# Shaping a nanobody against an archaeal DUF59 protein

The target is a DUF59 domain-containing protein from Nitrososphaerota: MDKEKVLDQIWENLSYVIDPEVGVSILDLNLVQKLELSDDGTVNIEVRMTTPACPAMLAYQLANDVVEALKKVPEVKKINFKLLDHYMADQINEAIKESLEEKPA

The starting nanobody, numbered sequentially rather than by an antibody scheme, is: QVQLVESGGGLVQAGGSLRLSCAASGAIRRIKRMTWFRQAPGKEREFVAAVDASGSRTTYLPSVKGRFTISRDNAKNTVYLQMSSLKPEDTAVYYCGGYGIEDSSKIVASYYWGQGTQVTVSS

This is the structural model for those sequences.
């Protein structure tokens, strides 16, 4: 695959993911802390929350929006998602992992 | 170590203009998406403007739209904030933050921050 072209598509899709508390793209708020794309189509992504104590349902919805944006890119075959800096991060990360096992990219 | 470096801040009278620059240093091969924030004393950090990798898609804080212009020069790996019609309320430390791709065989994009540059607008 052309990894730089695929990365550009990933960034475009992520630019439409909106922080529901602020109403601005998560890219404009610097919430994506790491994005790694491997030759096999594996994406490792780390996302932080603007506020660590925000409601867990909003944090979960944001995590789902990120994962769904990545799934729209055909070359993405596997997603490893990690939410950082949230009081419910472990529970949200487990729920996302289980969701990806049921409906993979 | 890889950093973004702001410059161009200073003291200016109301109605004046300044141009801020944000340049990648170290191993950053390319800045993908870049955002300017500002923080006045006693206030929270505030989004100001953002530009995508192509330079064609921009977003502005409503209070600066029409007065500030974000742009980029990809050959210099540098992003600019042209500020005009400055007001005392624009006084703040201006920070750039952005996603950089490092020089490596593996595509890894990381987020980097600058140290800030002071803008002071006198009435």
């Amino acid at each position: 695959m052309d990894k730089e072209k695929v990365l550009d598509q990933i960034w475009e899709n992520l630019s439409y993911v909106i922080d529901p508390e602020v109403g601005v793209s998560i890219l404009d708020l610097n919430l994506v802390q790491k994005l790694e794309l491997s030759d096999d189509g594996t994406v490792n992504i780390e996302v932080r929350m603007t506020t660590p104590a925000c409601p867990a349902m909003l944090a979960y919805q944001l995590a789902n929006d990120v994962v769904e944006a990545l799934k729209k890119v055909p070359e993405v075959k596997k997603i490893n998602f990690k939410l950082l800096d949230h009081y419910m991060a472990d529970q949200i990360n487990e729920a996302i992992k289980e969701s990806l096992e049921e409906k993979p990219a | 170590q890889v950093q973004l470096v702001e410059s161009g801040g200073g003291l200016v009278q109301a109605g004046g203009s300044l141009r801020l620059s944000c340049a990648a240093s170290g191993a950053i091969r390319r800045i993908k998406r870049m955002t300017w924030f500002r923080q006045a004393p006693g206030k929270e950090r505030e989004f100001v403007a953002a530009v995508d990798a192509s330079g064609s898609r921009t977003t502005y804080l409503p209070s600066v739209k029409g007065r500030f212009t974000i742009s980029r020069d990809n050959a210099k790996n540098t992003v600019y904030l042209q500020m005009s019609s400055l007001k005392p309320e624009d006084t703040a430390v201006y920070y750039c933050g952005g996603y950089g791709i490092e020089d490596s065989s593996k595509i890894v994009a990381s987020y980097y921050w600058g140290q800030g540059t002071q803008v002071t607008v006198s009435s």

Every structure and outcome here comes from computation, not from a laboratory measurement.

## The loops around target D28, W11 and E4

The first trial assesses T59V, and the binder is predicted to underperform the template, meaning the best design so far. Position 59, in CDR2, only grazes target D28 with either side chain. Valine replaces threonine's hydroxyl with a methyl, which may suit an acidic neighbor less well. Nearby, binder R57 also loses its contacts with target S15 and Y16.

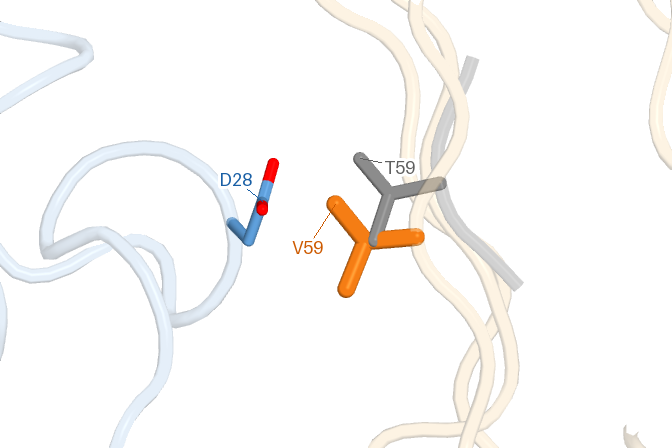
T59V beside target D28, with the old side chain in gray, the new one in orange and target residues in blue. In every panel, a dashed line is a polar contact in that particular model; the text goes by what most predictions agree on, which may be fewer bonds.

What Y99M produces is weaker predicted binding. The CDR3 tyrosine rests against target W11, L27 and V32 and hydrogen-bonds to the backbone of V32. Methionine has neither the ring nor the hydroxyl, a plausible reason for the loss, though its own placement is uncertain.

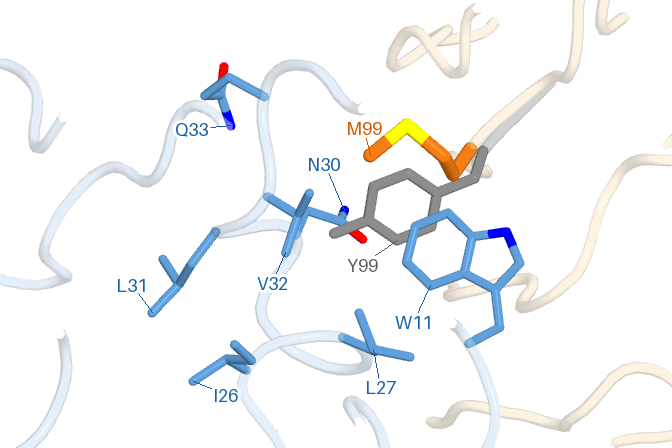
Y99M among target W11, I26, L27, N30, L31, V32 and Q33.

If the binder takes on R29F, its engagement with the target is expected to suffer. This CDR1 arginine forms a salt bridge with E4, on a target helix, whereas the uncharged phenylalanine finds no lasting partner. A new hydrogen bond from binder T59 to target D28 apparently does not compensate.

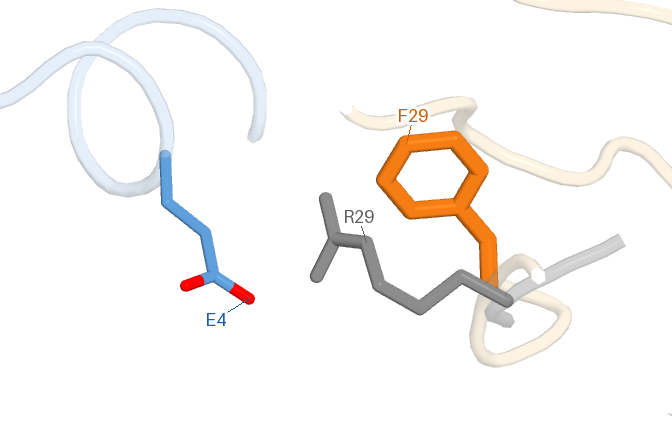
R29F near target E4.

With R30S, one position along, the binder again ranks below the template in the predictions. Binder R30 also pairs with target E4, and the short, neutral serine makes no consistent contact. Elsewhere, binder I107 picks up contact with E4 but loses its backbone hydrogen bond to target L37, while binder T59 gains a bond to target D28.

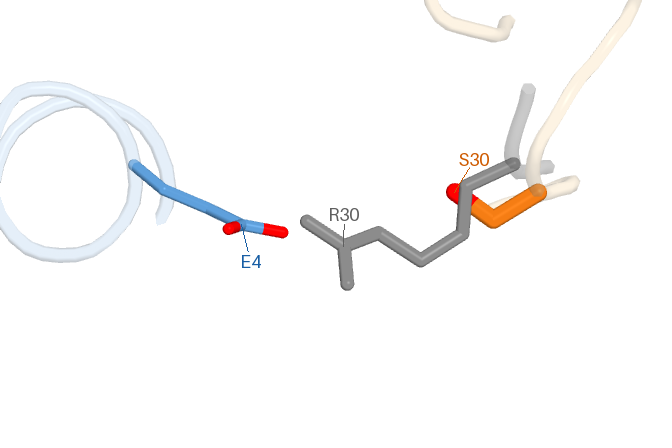
R30S near target E4.

## The target strand around E36

K106Q leaves predicted binding about the same, and the template keeps its lysine. In CDR3, K106 lies against target E36 and forms a salt bridge with it. Glutamine instead hydrogen-bonds to target S38, so one polar interaction seems able to stand in for another here.

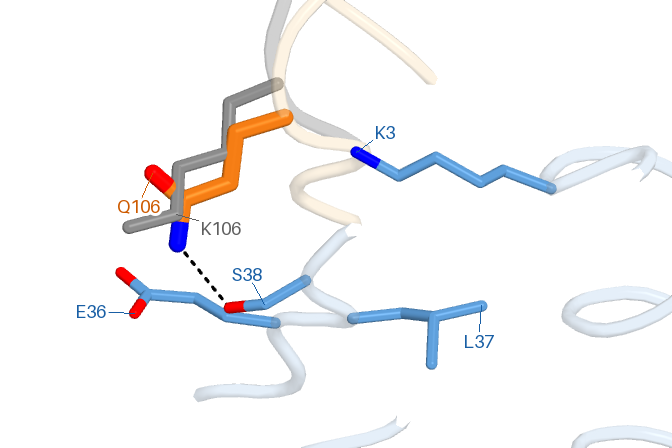
K106Q with target K3, E36, L37 and S38.

Taking on V108D is expected to impair engagement. The CDR3 valine sits against target E36, and aspartate puts a negative charge beside that glutamate, where repulsion is likely. The backbone bond between binder I107 and target L37 disappears too, as do the contacts of binder R57 with target E12 and binder W113 with target N30.

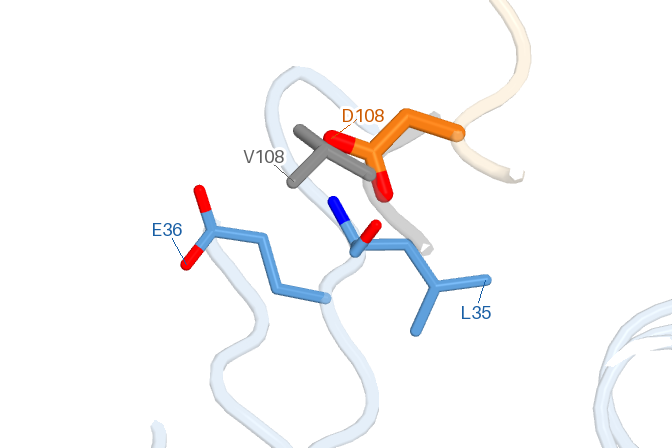
V108D beside target L35 and E36.

## CDR1 and CDR2 against the target's helices

Next comes T59K, and the modelled binder underperforms the template. Threonine only brushes target D28. Lysine could in principle pair with that acid, but it has no reliable modelled position. Since valine also loses here, a small polar side chain may be the better fit.

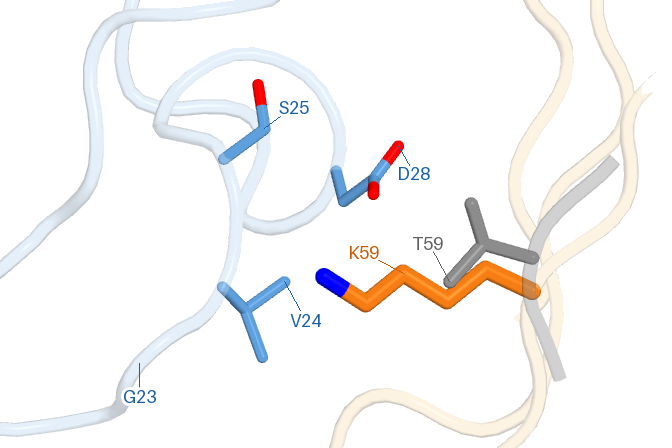
T59K with target G23, V24, S25 and D28.

R30Q yields weaker computed binding. The salt bridge to target E4 goes, and glutamine holds no stable contact in its place. Binder F37, Y99 and Y111 gain interactions with target N30, while binder R57 leaves target Y16. Both a short and a longer neutral residue fall behind at position 30, suggesting that arginine's charge matters.

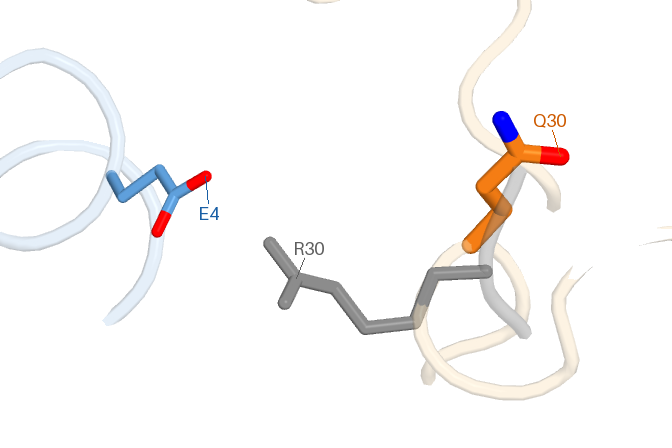
R30Q near target E4.

If the binder adopts T35V and R57Q together, engagement is predicted to weaken. In the template, T35 of CDR1 hydrogen-bonds to the backbone of target D28, and R57 of CDR2 reaches target E12, S15 and Y16. Valine lacks the hydroxyl, and glutamine lacks the charge for a salt bridge to E12. Neither is placed with confidence, and their effects cannot be separated.

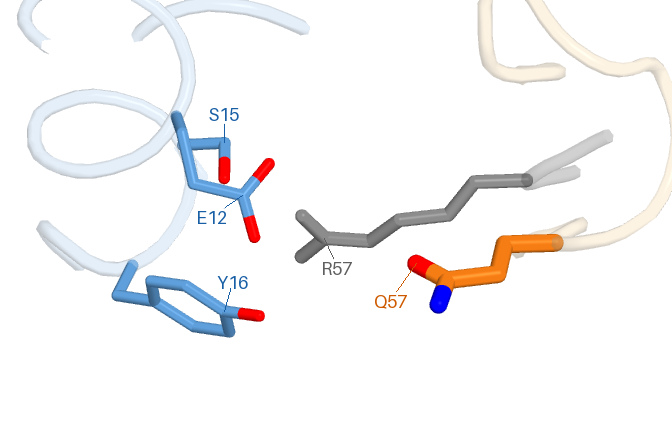
R57Q with target E12, S15 and Y16.

On assessing R33Y, the prediction puts the binder far below the template. This CDR1 arginine lies along target L27 and forms a salt bridge with target D28. Tyrosine's position is unresolved, but a rigid, neutral ring is probably a poor substitute for a flexible chain with a positive tip.

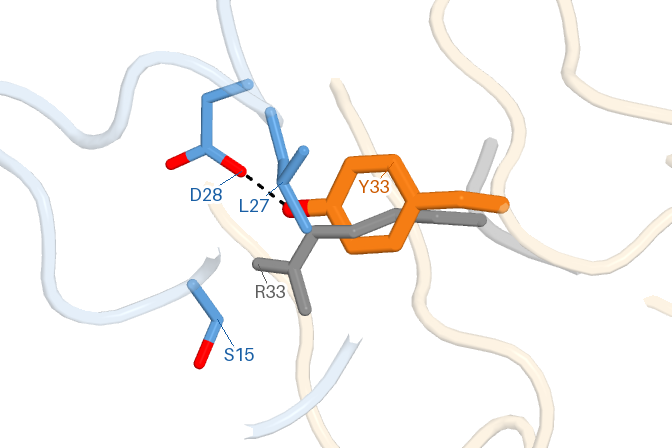
R33Y with target S15, L27 and D28.

## CDR3 between the target's helix and strand

What Y99F and S110Q produce together is much weaker predicted binding. Phenylalanine keeps the ring that meets target W11, L27 and V32, but drops the hydroxyl suited to bonding with the target backbone. Binder S110 has no regular contact to lose. Methionine at 99 also lacks that hydroxyl, making it a reasonable suspect, but neither new residue is reliably placed and S110Q may contribute.

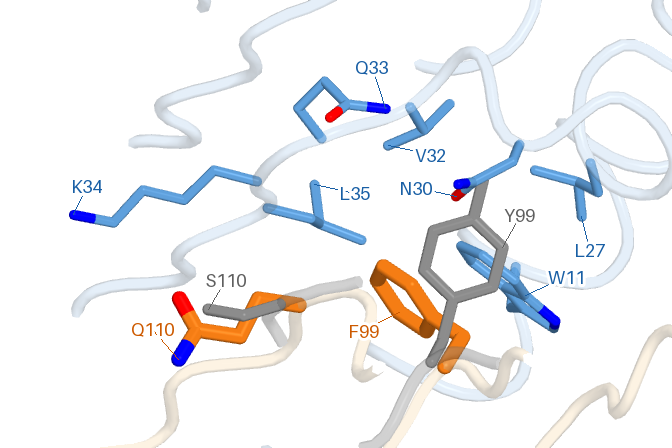
Y99F and S110Q with target W11, L27, N30, V32, Q33, K34 and L35.

With A50V and V108L, engagement is expected to be severely impaired. A50, in CDR2, touches target D28, and V108, in CDR3, touches target E36. Both changes add nonpolar bulk against an acidic residue, so crowding is possible. Without a dependable structure for either side chain, the cause remains open.

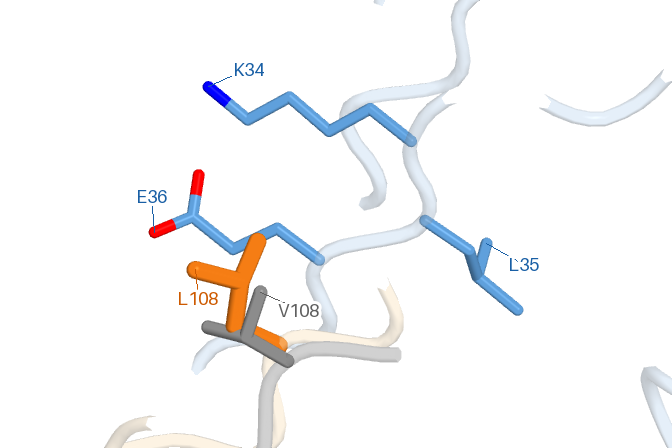
V108L beside target K34, L35 and E36.

The next trial tests A109M, and the binder is predicted to trail the template. The CDR3 alanine touches target W11 and pairs backbone to backbone with target L35. Methionine keeps both interactions and adds packing against target L7 and L35, while binder T59 gains a bond to target D28. These added contacts do not explain the loss.

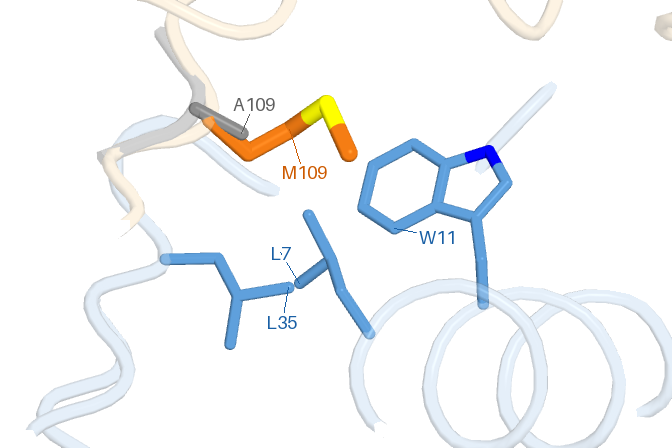
A109M among target L7, W11 and L35.

## The target surface from D8 to Y16

R57W gives much weaker modelled binding. The CDR2 arginine forms a salt bridge with target E12, hydrogen-bonds to S15 and leans on Y16. Tryptophan is bulky and uncharged, and the prediction cannot settle where it goes. It may simply fit this partly polar surface badly.

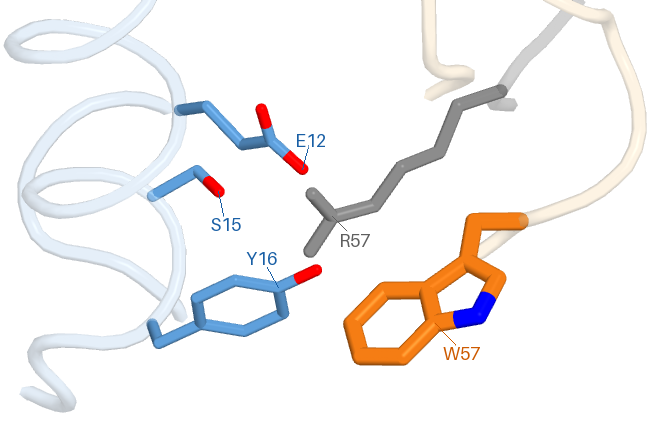
R57W with target E12, S15 and Y16.

If the binder takes on K32D, its engagement is predicted to be greatly enhanced, and this design replaces the starting one as the template. The CDR1 lysine forms a salt bridge with target D8 and rests on target W11. Aspartate gives up the bridge but stays against W11 and hydrogen-bonds to it, plausibly through the indole NH.

Binder R33 and T59 also gain contacts with target D28, while binder R57 loses those with target E12, S15 and Y16. The benefit may therefore reflect a shift in how the binder sits, one that outweighs the lost salt bridges.

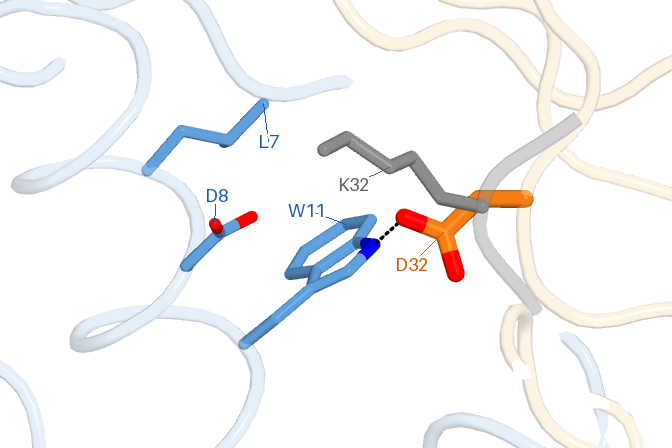
K32D with target L7, D8 and W11.

Assessed against this new template, D32T is predicted to do far worse. Threonine still touches and hydrogen-bonds to target W11, and even reaches target L7, so a bond to W11 is not enough. Binder R57 returns to target E12, but binder R33 loses its packing against target D28, T35 its bond to the D28 backbone, and F37 its contact with target L29. Aspartate may be better at keeping the binder seated on that patch.

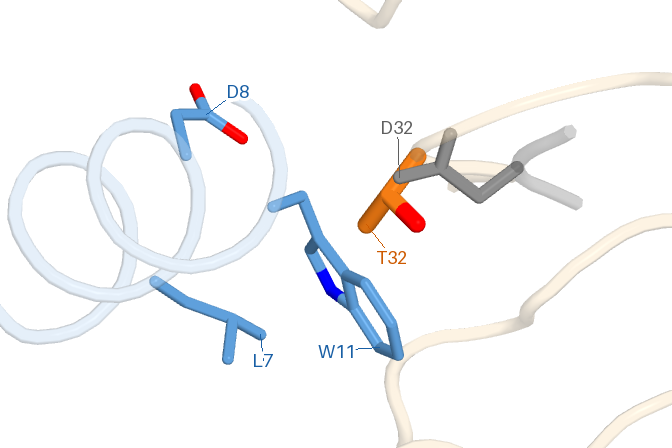
D32T with target L7, D8 and W11.

## CDR3 along target N30 to D39

What S105G and Y111N produce is tighter predicted binding, and both CDR3 changes join the template. Position 105 only skims target K3 and D39, before and after. At 111, tyrosine simply lies against target N30. Asparagine keeps that contact, hydrogen-bonds to the N30 backbone, and engages target Q33 through packing and hydrogen bonds, including backbone pairing.

Binder R57 also regains its salt bridge to target E12, and binder Y99 meets target N30. The contacts point toward N111, whose small amide suits this polar stretch, but no trial separates the two changes.

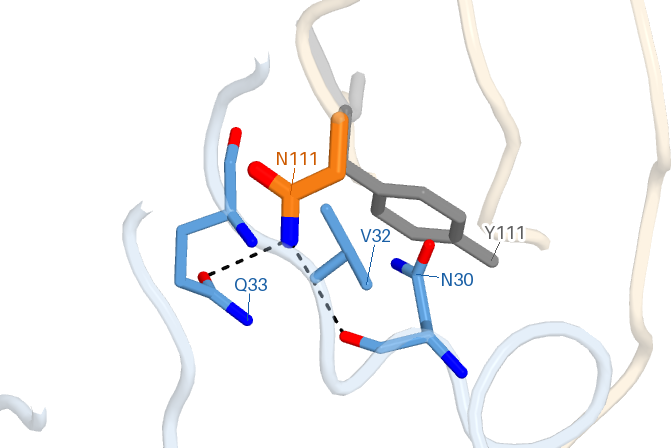
Y111N with target N30, V32 and Q33.

Adding A109V is expected to enhance engagement, and the change is kept. Valine preserves alanine's contact with target W11 and its backbone bond to target L35, and adds packing against target L7 and L35. Methionine reaches the same residues yet loses, so contact alone is not the explanation. A compact, branched residue that favors strand geometry may fit better, although the two are tested on different templates.

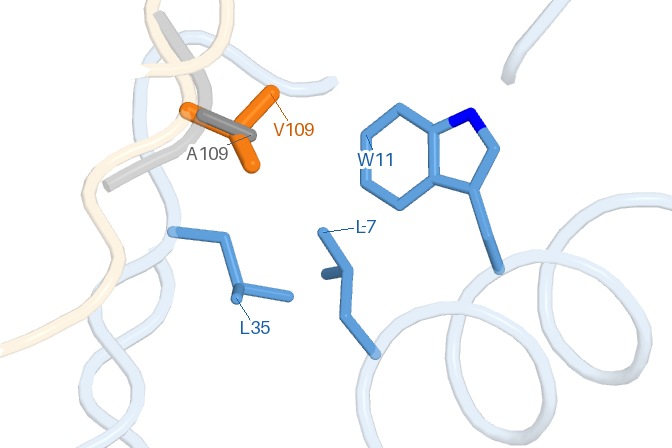
A109V among target L7, W11 and L35.

## The interface as a whole

The best design carries K32D, S105G, A109V and Y111N, and is predicted to bind far better than the start, with a confidently modelled interface. Its sequence is: QVQLVESGGGLVQAGGSLRLSCAASGAIRRIDRMTWFRQAPGKEREFVAAVDASGSRTTYLPSVKGRFTISRDNAKNTVYLQMSSLKPEDTAVYYCGGYGIEDSGKIVVSNYWGQGTQVTVSS

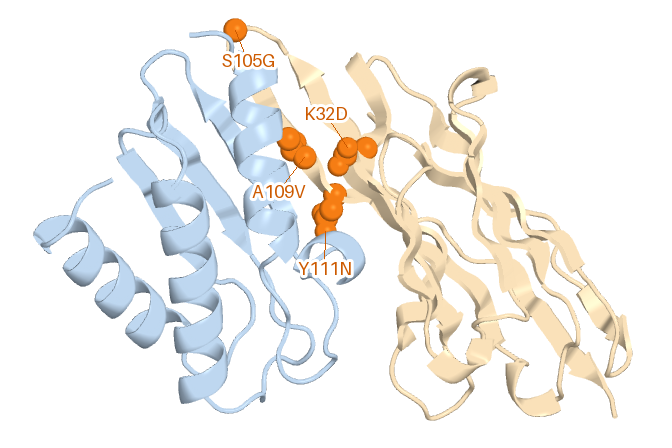
The final complex, with the target in pale blue, the binder in pale orange and side chains that differ from the start as orange spheres.

In CDR1, the predictions favor arginines at binder positions 29 and 30, facing target E4, and at 33, facing target D28. Positive charge is not preferred everywhere: at position 32, beside target W11, aspartate beats both lysine and threonine. In CDR2, threonine remains the best residue tried at 59, and arginine at 57, although R57 is not among the final design's contacts.

In CDR3, they favor tyrosine at 99, with its ring against target W11, L27 and V32, and backbone pairing from binder positions 107, 109 and 111 to target L37, L35 and Q33. Valine suits 108 and 109, asparagine at 111 does well together with glycine at 105, and 106 accepts lysine or glutamine.

The predictions argue against neutral replacements for the CDR1 arginines, an acid at 108 next to target E36, and large nonpolar side chains such as tryptophan at 57 or methionine at 109.